Changing a nanobody against a ribosomal subunit interface protein

The target is a ribosomal subunit interface protein from Bacilli.

Target sequence: MIKYSIRGENIEVTEAIREYVETKLSKVEKYFNEEQELDTRVNLKVYREKTAKVEVTILIDSITLRAEDVSQDMYGSIDLVVDKIERQIRKNKTKIAKKYREKFQQVKFSQQNLRLSQMKKQ

Starting nanobody, numbered sequentially along the chain: QVQLVESGGGLVQAGGSLRLSCAASGFTFPIKGMYWYRQAPGKEREWVAAIFSRSGSREYADSVKGRFTISRDNAKNTVYLQMNSLKPEDTAVYYCYVISRDDYWGQGTQVTVSA

The predicted pose of the binder on its target:
Amino acid sequence: MIKYSIRGENIEVTEAIREYVETKLSKVEKYFNEEQELDTRVNLKVYREKTAKVEVTILIDSITLRAEDVSQDMYGSIDLVVDKIERQIRKNKTKIAKKYREKFQQVKFSQQNLRLSQMKKQ
Amino acid sequence: QVQLVESGGGLVQAGGSLRLSCAASGFTFPIKGMYWYRQAPGKEREWVAAIFSRSGSREYADSVKGRFTISRDNAKNTVYLQMNSLKPEDTAVYYCYVISRDDYWGQGTQVTVSA
């Protein structure tokens, strides 16, 4: 699950921009379990030259993923940053997967013990 | 299996119109957004238009505003791009892009606008 905090600097965060950010970033969910929370901070900034900067920080347990980019328009900057974030996830795949497997093993072990206990009563 | 089937590309004279279609099938998770991108020879792929599932709103790149219209037929899971008043600089391969839980790119369809 991704928890978004989206802020604008010299720009109003419209519903259109918010939905573009959230929809584009949602594709990273495929790399994580639905039980994992991804605290995601997004800063959108517009400069006097009409260039747009996007900064994204994602906190996953003890892992921090961060990317930023600048281009001539906000939607383009969002696309670039999302691509950078996805590349960082791929680079950290073993580390992220190890933490996920450890959490999953703990849950699975508890569920197996509960099922075995219930089977003995029946 | 997810499939994106694009159609409607072709050769057209400047000032003409084309309608691109992208039929989406095989999705197990709700579609969150449907997009059109394009890539001209020697240029980077650029965003053209988007239609969002939550708000239903439509957004366009400045270069195509007033000339292009994105729309969606939810019953057919199909996104369209109506392109009017076409210019030679609109010549590109046009790509359908869909986000649900995962993201998917179409194969692209060529649009060529002759002077």

All structures and changes in binding described here are predicted, not measured.

The first design changes the nanobody's Ser57 to Gly, in CDR2, and is predicted to bind better. Neither residue makes a steady target contact, and the binder's Lys32 stops packing against target Ser26, so the contacts do not explain the gain. This design becomes the template for further changes.

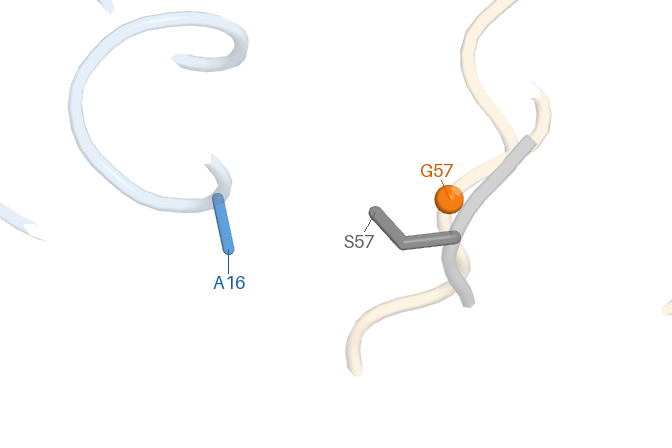
Ser57 to Gly near target Ala16, with the old side chain in gray, the new in orange and target residues in blue. Throughout, dashed lines are the polar contacts of just the one model drawn; the text follows the consensus of the predictions, so the two can differ.

With Phe52 changed to Tyr in CDR2, the target is predicted to be engaged far less well than by the template. Phe52 packs against target Glu19 and Tyr20, whereas the variant has no reliable pose. The added hydroxyl may be hard to accommodate in this version of the loop. The template keeps Phe52.

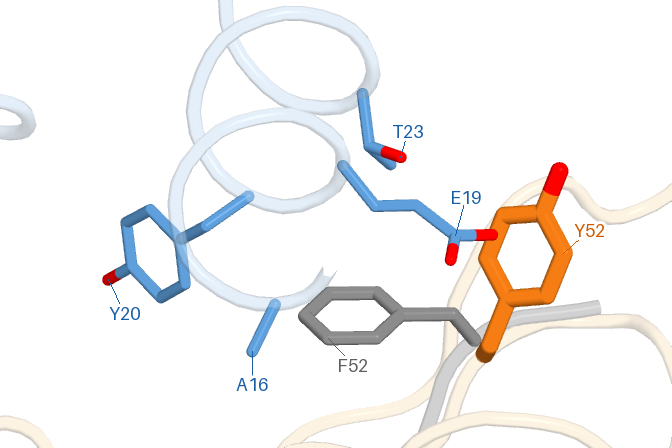
Phe52 to Tyr, overlaid on the template's pose, with target Glu19, Tyr20 and Thr23.

If Tyr35 in CDR1 were changed to His, predicted binding would be severely compromised. Tyr35 lies against target Tyr20 and Lys24, and without it the complex cannot be modelled with confidence. A smaller, more polar ring probably covers this surface poorly. Tyr35 stays.

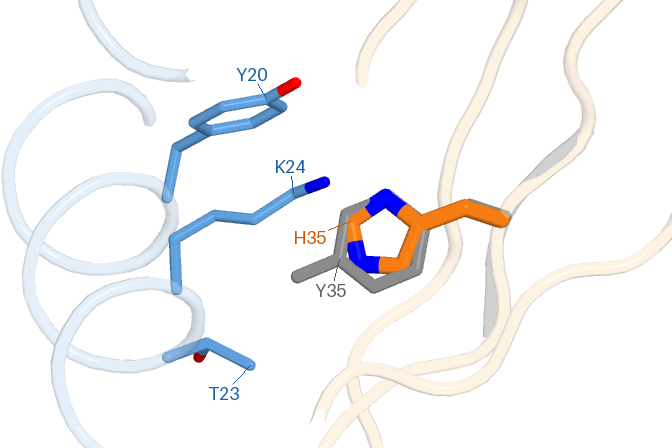
Tyr35 to His, overlaid on the template's pose, with target Tyr20, Thr23 and Lys24.

Changing Gly33 to Ser and Tyr35 to Arg in CDR1, together with Asp102 to Trp in CDR3, seems to hurt predicted binding badly. In the template, Gly33 grazes target Thr23, Tyr35 packs on Tyr20 and Lys24, and Asp102 forms a salt bridge with Lys30. The variant has no dependable pose, and the blame cannot be assigned from this design alone. All three changes are dropped.

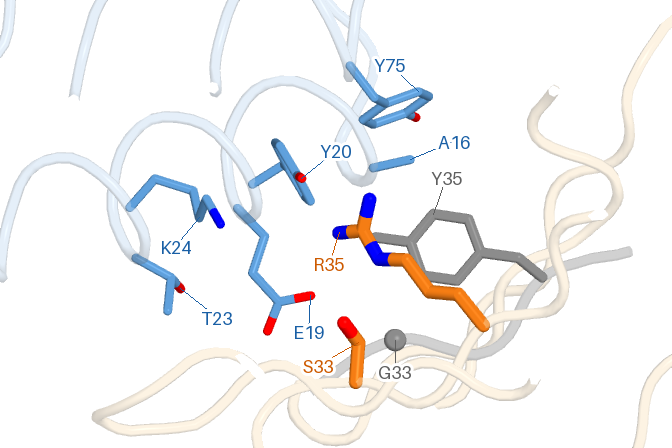
Tyr35 to Arg and Gly33 to Ser, with target Tyr20, Thr23 and Lys24.

With Glu59 changed to Tyr in CDR2, the design is expected to hold the target much more weakly. Glu59 packs on target Ala16 and hydrogen-bonds to Tyr75; the new ring packs on Glu15 and Ala16 but lacks that bond. The binder's Tyr97 gains a hydrogen bond to target Lys24, but Arg54 loses a salt bridge and Ser55 a backbone hydrogen bond, both to target Glu19, and Asp103 stops packing on target Lys27. The bulky ring may shift the whole interface. The template is unchanged.

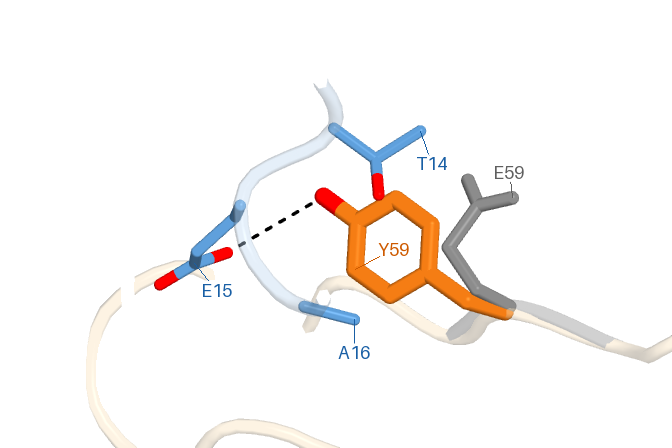
Glu59 to Tyr, with the template overlaid on the new pose, beside target Glu15 and Ala16.

If Tyr35 alone were changed to Arg, binding would be expected to suffer greatly. No trustworthy pose replaces the ring's packing on target Tyr20 and Lys24. A flexible, positive side chain is plausibly a poor substitute beside a lysine, and this change could by itself account for the earlier triple change's result. Tyr35 is retained.

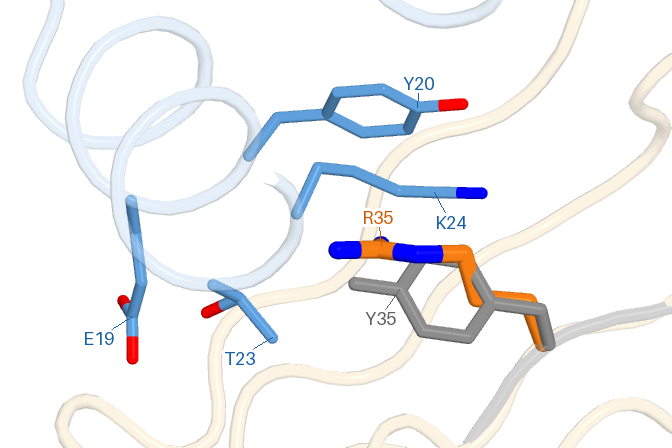
Tyr35 to Arg, overlaid on the template's pose, with target Tyr20 and Lys24.

Changing Tyr97 to Gly, at the base of CDR3, appears very damaging to predicted binding. Tyr97 only brushes target Lys24 and Lys27 in the template, yet the variant's placement is uncertain. Such light contact hardly explains the loss; the side chain may also support the binder's own structure. The change is discarded.

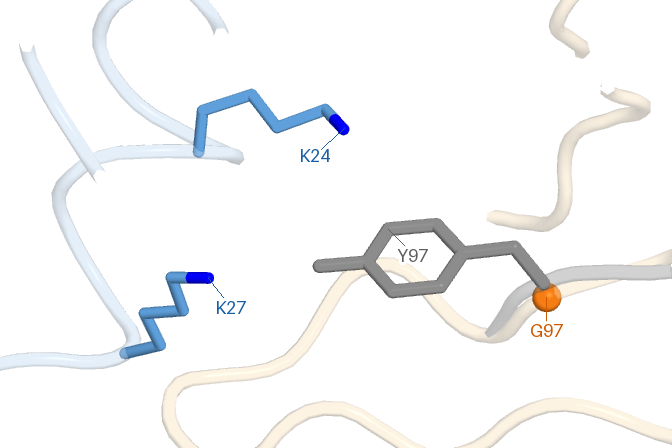
Tyr97 to Gly, overlaid on the template's pose, with target Lys24 and Lys27.

With Tyr35 changed to Phe, Ser55 to Thr and Ile99 to Leu, one change in each CDR, modelled binding falls far below the template's. The original residues respectively pack on target Tyr20 and Lys24, hydrogen-bond to Glu19, and pack on Thr23 and Lys24. Each replacement is conservative, but together they leave no convincing pose. None can be singled out, and none is kept.

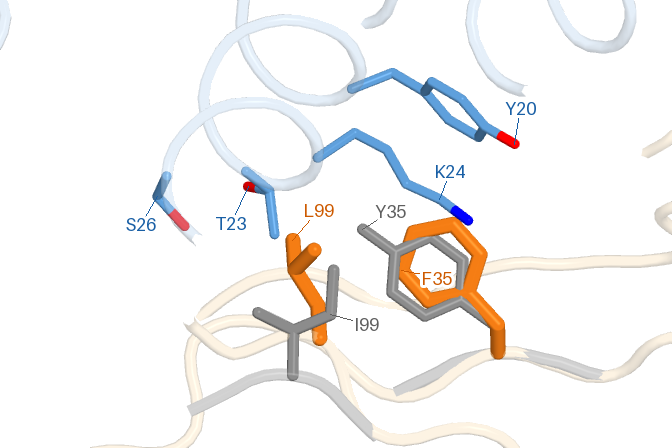
Ile99 to Leu and Tyr35 to Phe, overlaid on the template's pose, with target Tyr20, Thr23 and Lys24.

If Asp102 were changed to Leu, predicted binding would be greatly weakened. Leucine still packs on target Lys30 but cannot form aspartate's salt bridge. The binder's Arg101 also stops packing on that lysine, while its Glu59 gains packing on target Tyr75. Charge pairing seems to matter more here than contact alone, and Asp102 stays.

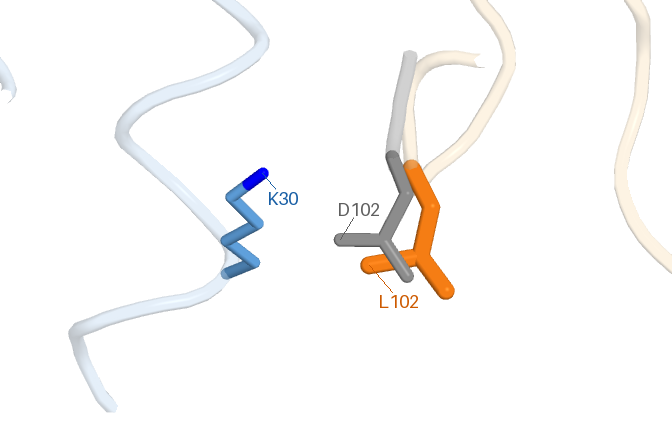
Asp102 to Leu, with target Lys30.

Changing Asp102 to Gln also seems to cost a great deal of predicted binding, and the pose becomes unreliable. Glutamine can hydrogen-bond but carries no charge to pair with target Lys30. Taken with the leucine result, this suggests that the position needs a negative charge rather than mere polarity. The template stands.

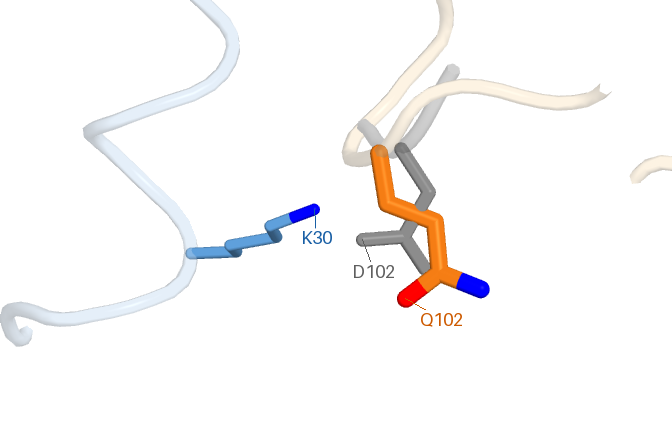
Asp102 to Gln, with target Lys30.

With Phe29 changed to Ser in CDR1, Phe52 to Tyr and Gly57 back to Ser, the target is predicted to be engaged better than by the template. Position 29 has no steady target contact before or after. Tyr52 packs on target Glu19 and Thr23, where Phe52 met Glu19 and Tyr20, and Ser57 lightly touches Glu19. The binder's Arg54 loses its salt bridge to target Glu22, and Ser55 its backbone hydrogen bond to target Glu19. Since Tyr52 alone fared so poorly, its effect appears to depend on one or both accompanying changes. All three pass into the new template.

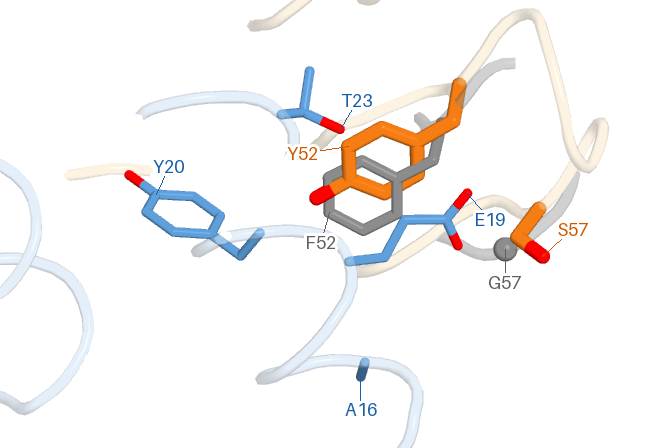
Phe52 to Tyr and Gly57 to Ser, with target Glu19, Tyr20 and Thr23.

If Tyr97 were changed to Phe, binding would be expected to drop sharply. Both rings pack on target Lys24, so the contacts offer no explanation. The hydroxyl, which bonds to target Lys27 in the starting design, may have a role not evident in this pose. Tyr97 remains.

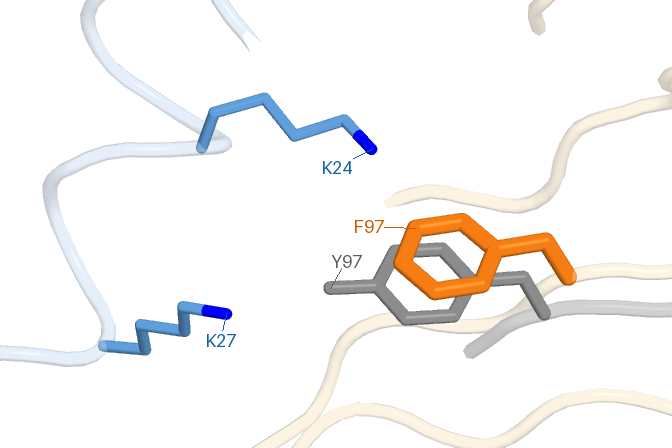
Tyr97 to Phe, with target Lys24 and Lys27.

Changing Ser55 to Lys in CDR2 seems neutral for predicted binding. Serine's hydrogen bond to target Glu19 gives way to a salt bridge with Glu15, apparently an even trade on this acidic patch. The template keeps Ser55.

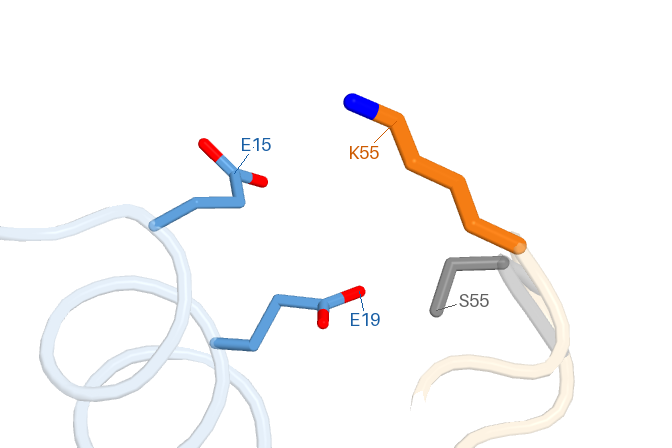
Ser55 to Lys, with target Glu15 and Glu19.

With Lys32 changed to Leu in CDR1, Tyr52 to Leu in CDR2 and Asp103 to Glu in CDR3, modelled binding is worse than the template's. Leu32 only skims the target, giving up lysine's hydrogen bond to Ser26 and salt bridge to Glu29. Leu52 packs on target Glu19 and Tyr20 instead of Glu19 and Thr23. Glu103 keeps aspartate's salt bridge to target Lys27 and adds one to Lys30, while remaining near the like-charged Glu86. The binder's Ala50 and Arg54 gain contacts, but Tyr97 loses its packing on target Lys24, and Arg101 and Asp102 lose their packing and salt bridge, respectively, with target Lys30. The effects cannot be separated, and the set is dropped.

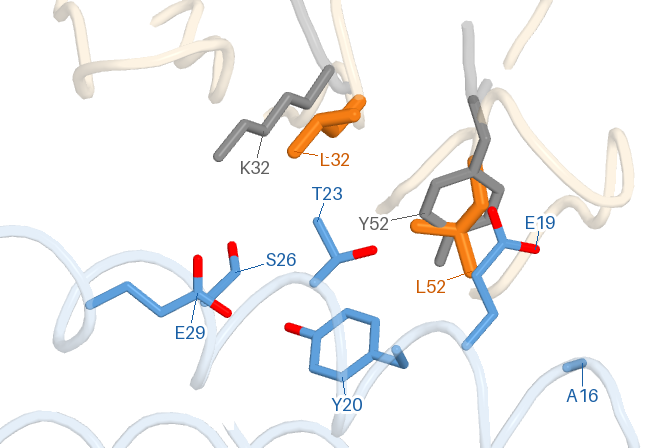
Tyr52 to Leu and Lys32 to Leu, with target Glu19, Tyr20, Thr23, Ser26 and Glu29.

If Glu59 were changed to Arg, predicted binding would be improved. Arginine keeps the packing on target Ala16 and adds a salt bridge to Glu19, although the binder's framework Tyr37 loses a hydrogen bond to target Asp79. A positive charge probably suits this acidic stretch of helix better than glutamate or the neutral tyrosine tried earlier. Arg59 joins the template.

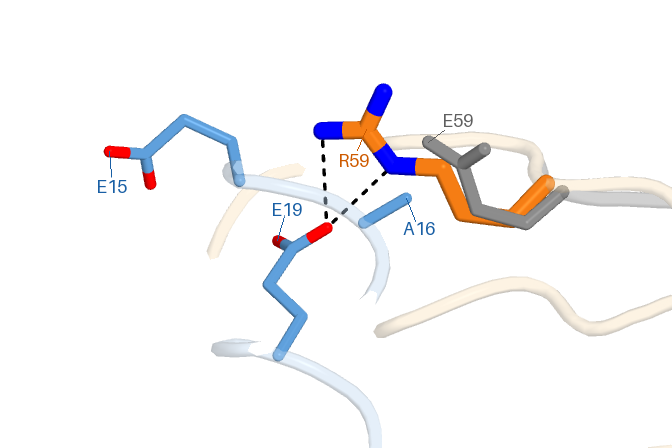
Glu59 to Arg, with target Glu15, Ala16 and Glu19.

Changing Lys32 to Leu by itself seems to hurt predicted binding severely, leaving no secure pose. Leucine can neither hydrogen-bond to target Ser26 nor pair with Glu29, which is the likely cause. Its milder showing earlier came with other changes and a different template. Lys32 is kept.

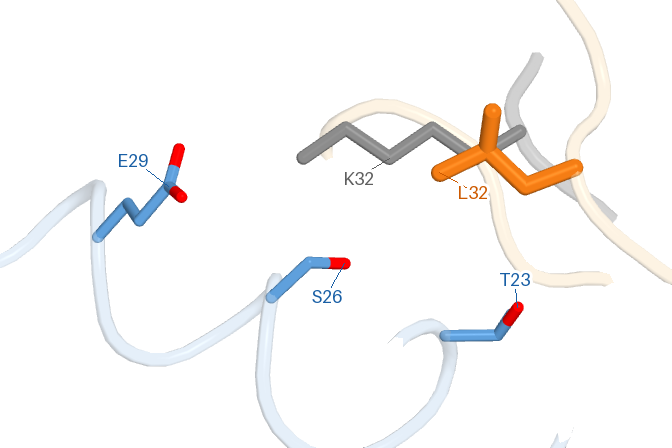
Lys32 to Leu, with target Thr23, Ser26 and Glu29.

With Gly33 changed to Arg, Tyr35 to His and Tyr97 to Asp, the target is predicted to be engaged far more poorly. The template's residues respectively graze target Thr23, pack on Tyr20 and pack on Lys24; the variant cannot be placed reliably. His35 was already unfavorable alone, so little can be inferred about the other two changes. None is adopted.

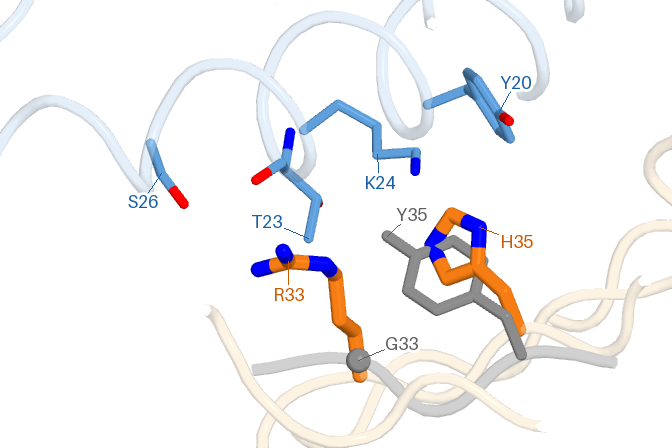
Gly33 to Arg and Tyr35 to His, overlaid on the template's pose, with target Tyr20, Thr23 and Lys24.

The best design overall carries Phe29 to Ser, Phe52 to Tyr and Glu59 to Arg, with position 57 back at its original serine. It is predicted to bind far better than the starting nanobody, and its interface is modelled with confidence.

Final sequence: QVQLVESGGGLVQAGGSLRLSCAASGFTSPIKGMYWYRQAPGKEREWVAAIYSRSGSRRYADSVKGRFTISRDNAKNTVYLQMNSLKPEDTAVYYCYVISRDDYWGQGTQVTVSA

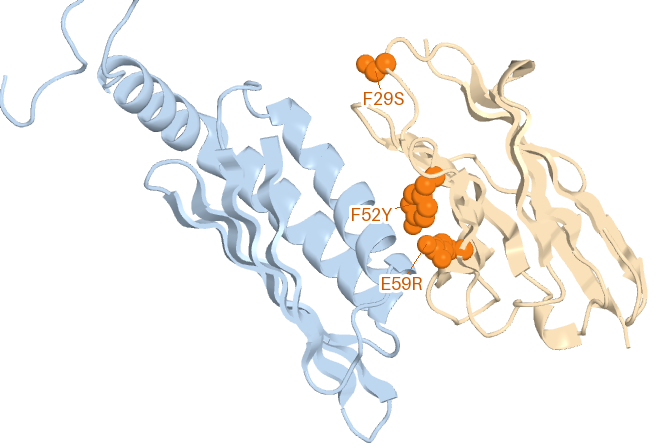
The final complex, with the target in pale blue, the binder in pale orange and side chains that differ from the start as orange spheres.

The predictions favor a binder that covers the target's helical face from Ala16 to Lys30, with packing in the middle and complementary charges on either side. In the middle, the binder's Tyr35, Tyr37, Trp47, Tyr97 and Ile99 cover target Tyr20, Thr23, Lys24 and neighboring Tyr75, with Tyr37 adding hydrogen bonds. Tyr37 and Trp47 were never varied, so their importance is inferred from contacts alone. Toward the acidic end, target Glu19 is best met by a positive Arg59, small hydrogen-bonding serines at binder positions 55 and 57, and packing from Tyr52, which is favored only in company with Ser29 and Ser57. Lysine is also tolerated at 55. At the other end, the binder's Lys32 serves target Ser26 and Glu29, while its acidic Asp102 and Asp103 pair with target Lys30 and Lys27, and its Arg101 bonds to the backbone of target Lys30.

The predictions disfavor removing the binder's charge at 32 or 102, placing tyrosine at 59, and replacing Tyr35 or Tyr97, the latter even with phenylalanine.